An isoleucine on the face of a helix, with small and nonpolar neighbours on one side and an aspartate a turn away, marked the binding site on this target, a phage tail assembly chaperone protein from Rhodobacterales. The binder was a helical miniprotein of 78 residues. All structures and binding effects described here were computed, and none was measured in a laboratory.

Target sequence: MKFDISHEGRTTLSTTREDAVALGYPEQAIADAERGVRKEAVKAECRRRIYSAASAETQMNMATAGAVISAKETNARTEDEASILSGLDDAIGWVAQMRSRVTELADDATLDIHDDANWPPLPDRARDVVAKF

Starting binder: NELIKEIKEVAREIVEKNPGMKKEIYKAVIEVMFSGSEEAVDEAMLKLLEFVDVDDEMKKLIKRLKKLLKKFIRKGGQ

Modelled complex:
């Protein structure tokens, strides 16, 4: 792992833990730099998984459909429209769970961020609605 | 879940007071919940001011919505 590190006005770019120790950086500064790199990797993997499930265009189309349906009176909605709203709520909730997972994975370096088991699964109703857009 | 329900409730109250802008208000709220960005929340609140009649009650609703959306984004792993 390579990281940038700054401490008390000193900055070293693209260093290792071994080199940062040799340069006299305190352990806490090194640990904070390492955690920062891990957190950025977890954020990138989270984004990759979210957009793999629903592209930016699909998310925009879902939001537009959700707005159109939400503007209708409940009794004017079809069963299909009610299903879309339910799946949209599940998709929004799933995205929130995905983003909440970032902090947990960043704080536990023993967890493999590329393991599907470490991420919440996309709910079936959300998957069905995503497939429509 | 609980936070999504609170956000939707406040959005509904804003919509009921501004029925001519239902779609615009709901779209802004839904889009920002997907965005994961606190900057997008600030932009969305400014956009909502274009859609609503602003009085003291509406200012309180928009302030509450802003707080809820930022809380939602922060829990989303920024």
């Amino acid at each position: 792992m390579k990281f940038d590190i700054s401490h008390e006005g000193r900055t070293t770019l693209s260093t290792t833990r071994e080199d940062a120790v040799a340069l006299g950086y305190p352990e806490q500064a090194i640990a904070d730099a390492e955690r920062g790199v891990r957190k950025e990797a977890v954020k990138a993997e989270c984004r990759r998984r979210i957009y793999s499930a629903a592209s930016a265009e699909t998310q925009m189309n879902m939001a537009t459909a959700g707005a159109v349906i939400s503007a209708k009176e409940t009794n004017a909605r079809t069963e299909d429209e009610a299903s879309i709203l339910s799946g949209l709520d599940d998709a929004i909730g799933w995205v929130a769970q995905m983003r909440s997972r970032v902090t947990e994975l960043a704080d536990d370096a023993t967890l493999d961020i590329h393991d599907d088991a470490n991420w919440p699964p996309l709910p079936d109703r959300a998957r069905d609605v995503v497939a429509k857009f | 879940n609980e936070l999504i329900k609170e956000i939707k409730e406040v959005a509904r109250e804003i919509v009921e007071k501004n029925p001519g802008m239902k779609k615009e208000i709901y779209k802004a709220v839904i889009e920002v919940m997907f965005s994961g960005s606190e900057e997008a929340v600030d932009e969305a609140m400014l956009k909502l001011l274009e859609f609503v009649d602003v009085d003291d009650e509406m200012k309180k609703l928009i302030k509450r919505l802003k707080k809820l959306l930022k809380k939602f984004i922060r829990k989303g792993g920024q």

In the starting model, the binder's second helix supplied most of the interface. Its K22, K23, Y26, K27 and I30 lay along the target helix bearing A63 to A71, while M33 and F34 reached that isoleucine, target I92. Binder F72, from the fourth helix, also met I92, and binder K8, from the first, formed a salt bridge with target D89.

The first candidate, M33F, made predicted binding much weaker. The methionine had rested against target I92, whereas the mutant could not be placed reliably on the target. A rigid ring may not fit where a flexible chain did.

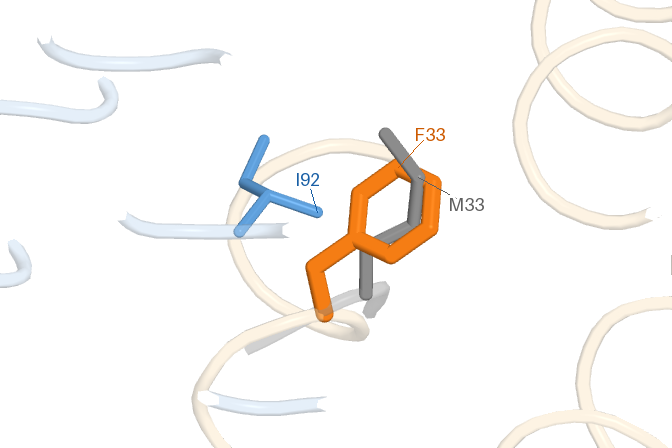
Binder mutation M33F beside target I92, with the old side chain in gray, the new one in orange and the target in blue. Throughout, dashed lines are the polar contacts of just the one model drawn; the discussion ignores those that don't recur across predictions.

With I4L, in the first helix, the modelled interaction got stronger. The isoleucine had only grazed target D89, I92 and G93, while leucine settled against D89. Moving the branch point one carbon outward probably improved the fit. This design became the running best.

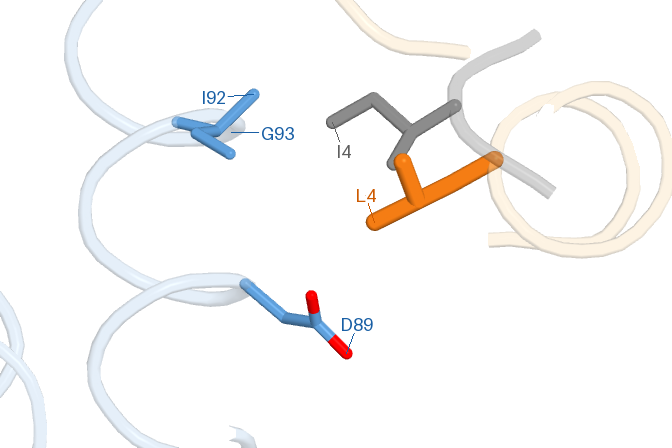
I4L with target D89, I92 and G93.

K23V/F34L was expected to enhance affinity further and was carried forward. Valine kept the lysine's contact with target V68, a natural partner for a nonpolar side chain. Leucine at 34 retained target L88 and I92 and added A63, giving up A91, V95 and a backbone hydrogen bond to R99. Neither mutation was tested alone, so the gain belonged to the pair.

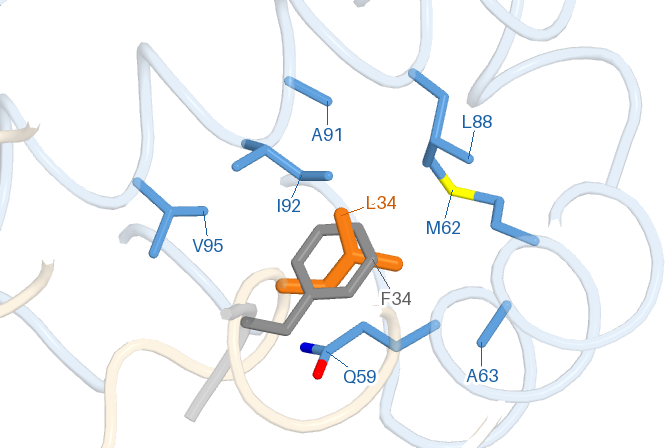
F34L among target residues including A63, L88, I92 and V95.

Predicted binding was far weaker for K27N/L34A. Binder K27 had hydrogen-bonded to target T64, and L34 had covered target A63, L88 and I92. Shortening both left no dependable model of the complex, and either loss could have been responsible.

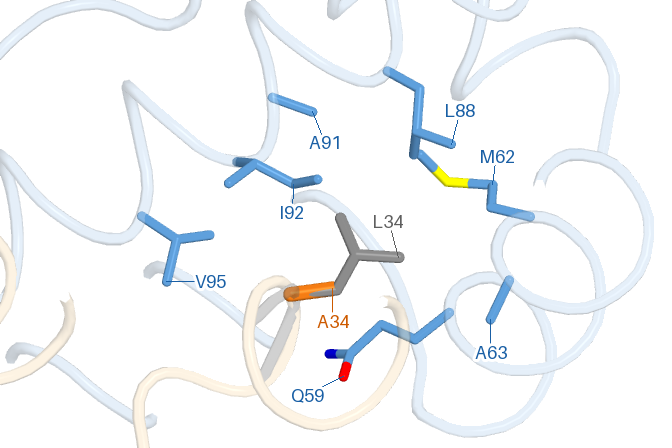
L34A laid onto the earlier design's pose, near target A63, L88 and I92.

The charge reversal K22E was expected to reduce affinity sharply. The lysine had leaned on target A71, and the glutamate variant found no convincing binding arrangement. A contact with alanine does not by itself explain so large an effect.

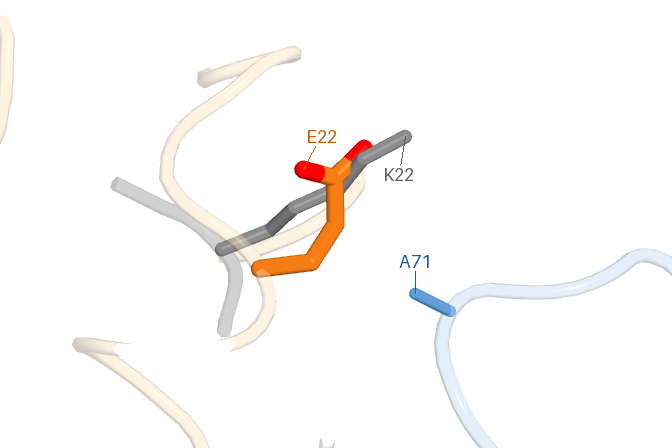
K22E next to target A71.

Y26E/I30F also made the modelled interaction much weaker. The tyrosine had spanned target A67, S70 and A71, but glutamate reached only A67. Phenylalanine at 30 kept the isoleucine's contacts and added target I92, while binder L4 lost its hold on target D89. Trading a broad ring for a charge over a largely nonpolar patch was a plausible cause, though this candidate could not separate the two mutations.

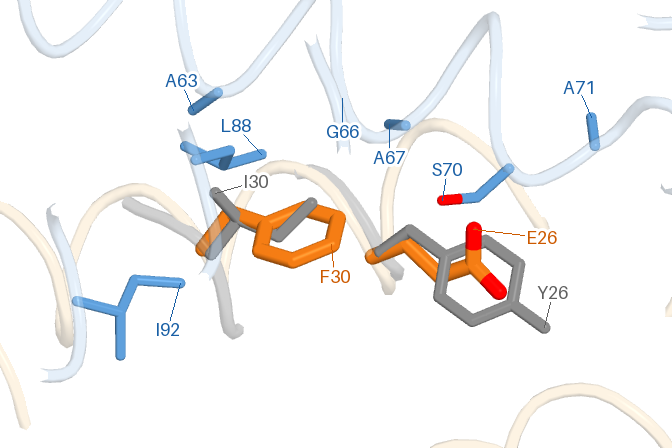
Y26E/I30F with target residues including A67, S70, A71 and I92.

R74Y/K75Q left predicted binding essentially unchanged and was not kept. Neither original residue, both in the fourth helix, had a stable contact with the target. The tyrosine made none either, and the glutamine merely brushed target S100, consistent with positions outside the main interface.

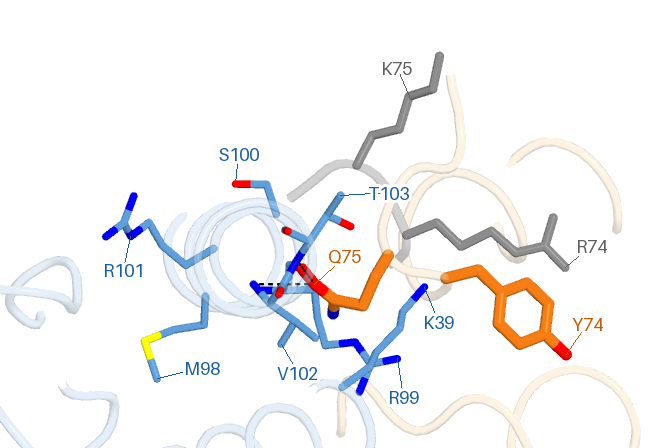
R74Y/K75Q, with the old binder laid onto the new pose and target residues including R99, S100 and R101.

For G36V/F72R, the modelled interaction got much weaker. Binder G36, in a loop, had skimmed target V95 and R99, and F72 had sat against target I92 and A96. The mutant had no trustworthy placement. Arginine would bring a charge to a nonpolar patch, and valine might strain a loop suited to glycine.

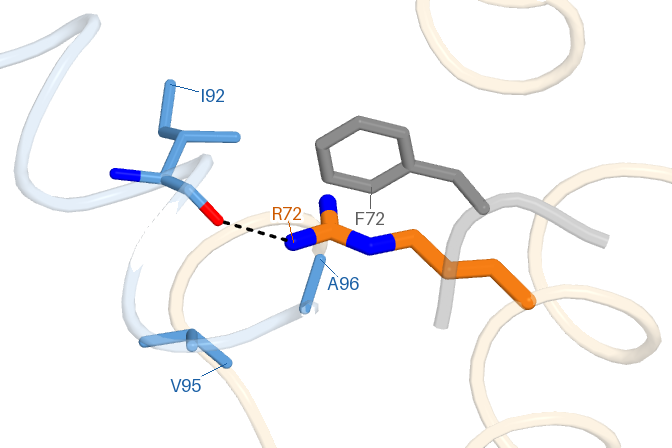
F72R with target I92, V95 and A96.

K22L/I30A was expected to reduce affinity greatly. Binder K22 had touched target A71, and I30 had bridged two target helices through A63, G66, A67 and L88. No reliable complex emerged. Alanine probably left that space unfilled, although losing the lysine may also have mattered.

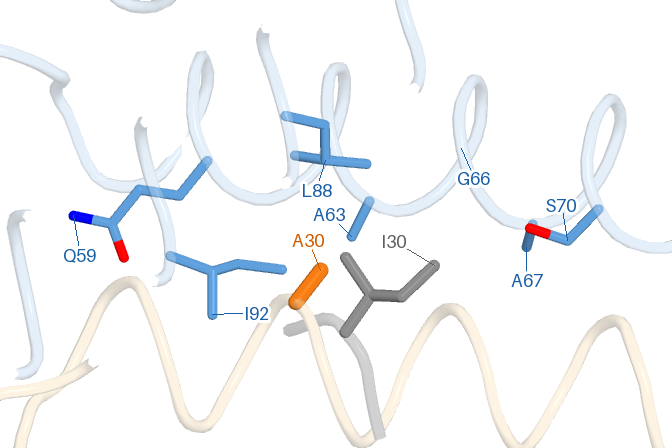
I30A laid onto the earlier design's pose, near target A63, G66, A67 and L88.

On its own, F72L made predicted binding much weaker. With the ring gone from target I92 and A96, the binder's position became uncertain. Since leucine is also nonpolar, the site seemed to need the reach or flat shape of phenylalanine as well.

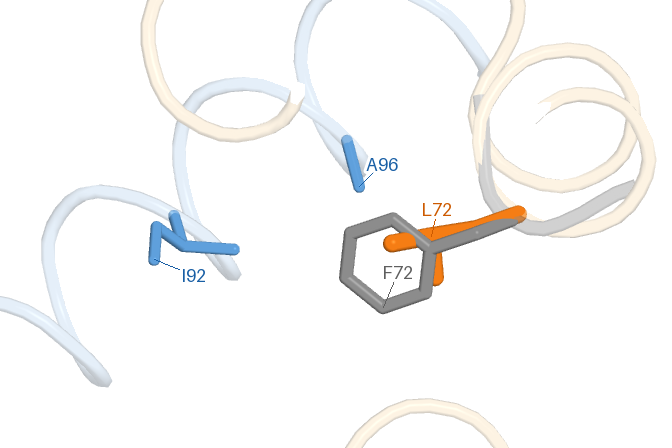
F72L laid onto the earlier design's pose, beside target I92 and A96.

The modelled interaction got weaker with E38K/I73S. Neither E38, in the binder's third helix, nor I73, in its fourth, had steadily engaged the target, and both replacements came just within reach of target R99. Lysine may have repelled that arginine, or serine may have loosened the binder's own packing, but such faint contacts could not settle the matter.

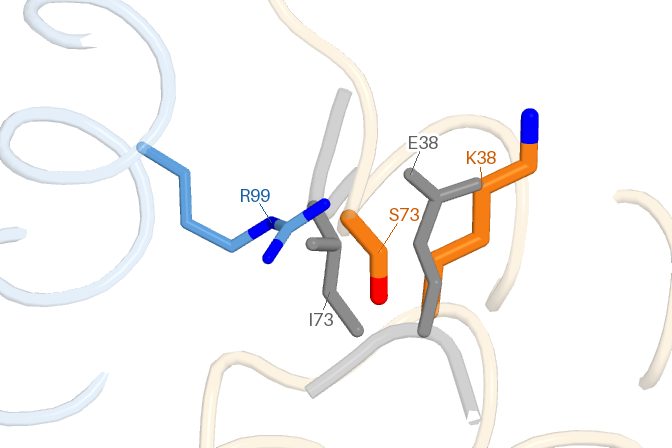
E38K/I73S near target R99.

K8R/L34W was likewise expected to reduce affinity. Arginine preserved the salt bridge to target D89. Tryptophan kept target I92 and gained Q59, A91 and V95, with a hydrogen bond to Q59 and a backbone one to R99, but it left A63 and L88. The extra contacts did not add up to a better design, perhaps because the bulky ring could not sit where leucine had.

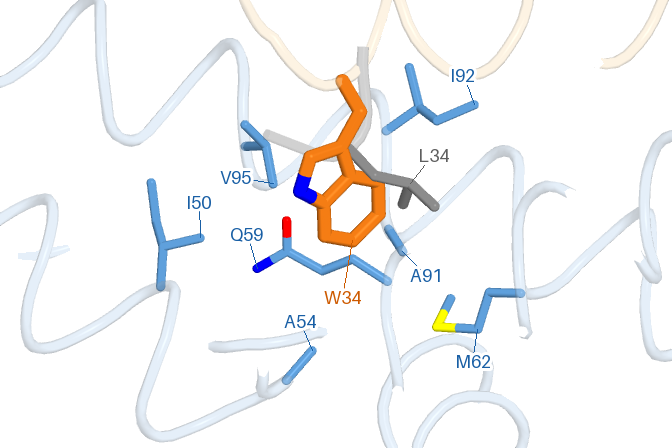
L34W among target residues including Q59, A91, I92 and V95.

With I30F/S35L, predicted binding was stronger, and both mutations entered the running best. Phenylalanine kept target A63, G66, A67 and L88 and extended to S70; the small residues there plausibly left room for a ring. At binder position 35, a glancing contact with target V95 gave way to a backbone hydrogen bond to R99. Neither mutation could take sole credit, but the result pointed to Y26E as the likelier problem in Y26E/I30F.

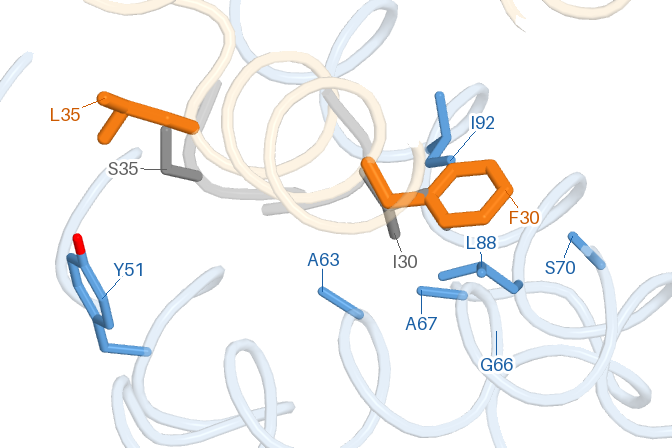
I30F/S35L with target residues including A63, G66, S70 and L88.

Tried on this new background, M33F again made the modelled interaction much weaker. The ring met target I92, as methionine had, but other contacts shifted. Binder F30 exchanged target S70 and L88 for I92, L4 lost target D89, and binder G76 and Q78 gained backbone hydrogen bonds to target S100 and T103. The ring appeared to push the binder out of its earlier seating.

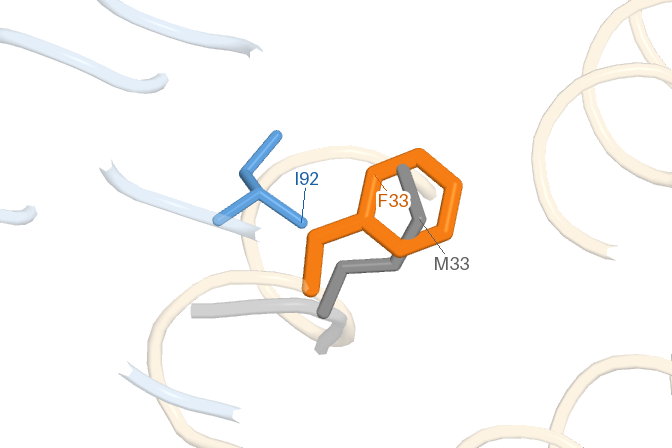
M33F against target I92.

L35M was expected to reduce affinity. Methionine made only fleeting contact with target Q59 and R99. The backbone hydrogen bond to R99 passed to binder L34, which lost its packing against target Q59 and A91. The side chain at 35 may therefore have helped position its neighbour.

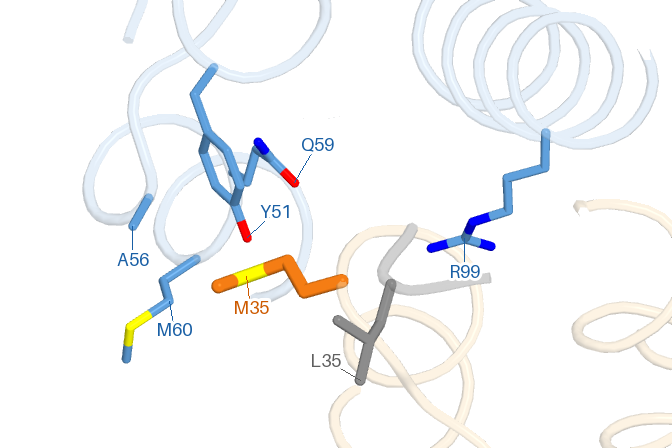
L35M with target residues including Q59, M60 and R99.

Predicted binding was far weaker with M33F/L34F. Binder M33 had contacted target I92, and L34 had fitted among target Q59, L88, A91 and I92. With adjacent rings in their place, no credible docking was found, in line with the earlier M33F results.

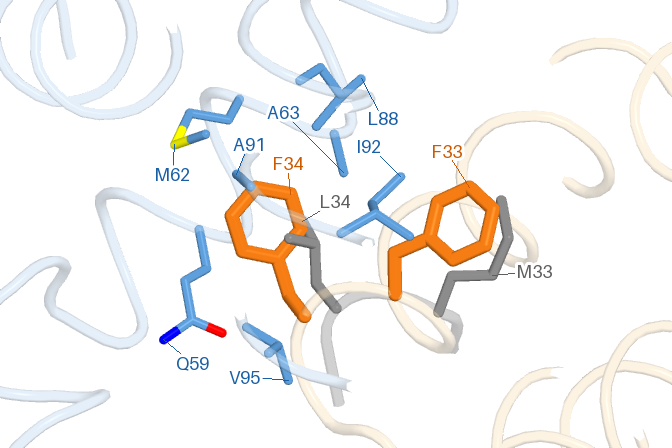
M33F/L34F laid onto the earlier design's pose, near target Q59, L88, A91 and I92.

The best design overall carried I4L/K23V/I30F/F34L/S35L. Its predicted binding was much stronger than that of the starting binder, and its interface was modelled with confidence.

Final binder: NELLKEIKEVAREIVEKNPGMKVEIYKAVFEVMLLGSEEAVDEAMLKLLEFVDVDDEMKKLIKRLKKLLKKFIRKGGQ

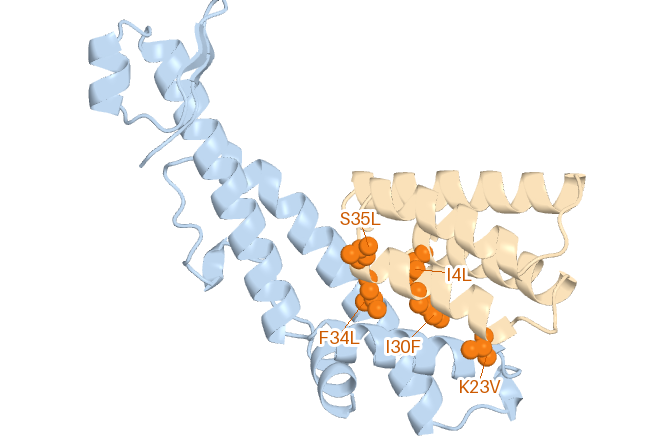
The final complex, with the target in pale blue, the binder in pale orange and the side chains that differ from the start as orange spheres.

Against this target, the predictions favored a closely fitted, mostly nonpolar face on the binder's second helix. Aromatic rings at binder positions 26 and 30 covered the small residues between target A63 and A71. Around target I92, the preferred set was a flexible methionine at 33, a leucine at 34 and, from the fourth helix, a phenylalanine at 72. At the rim, the best model had leucines at 4 and 35, valine at 23 and lysines at 8, 22 and 27, with polar links to target D89, T64 and R99.

The predictions disfavored phenylalanine at 33, leucine at 72, glutamate at 22 and methionine at 35, each tested alone. Paired mutations also argued, less directly, against a charge at 26 or 72, alanine at 30 or 34, and tryptophan at 34. Side chains that matched the available space were expected to serve better than ones that simply touched more of the target.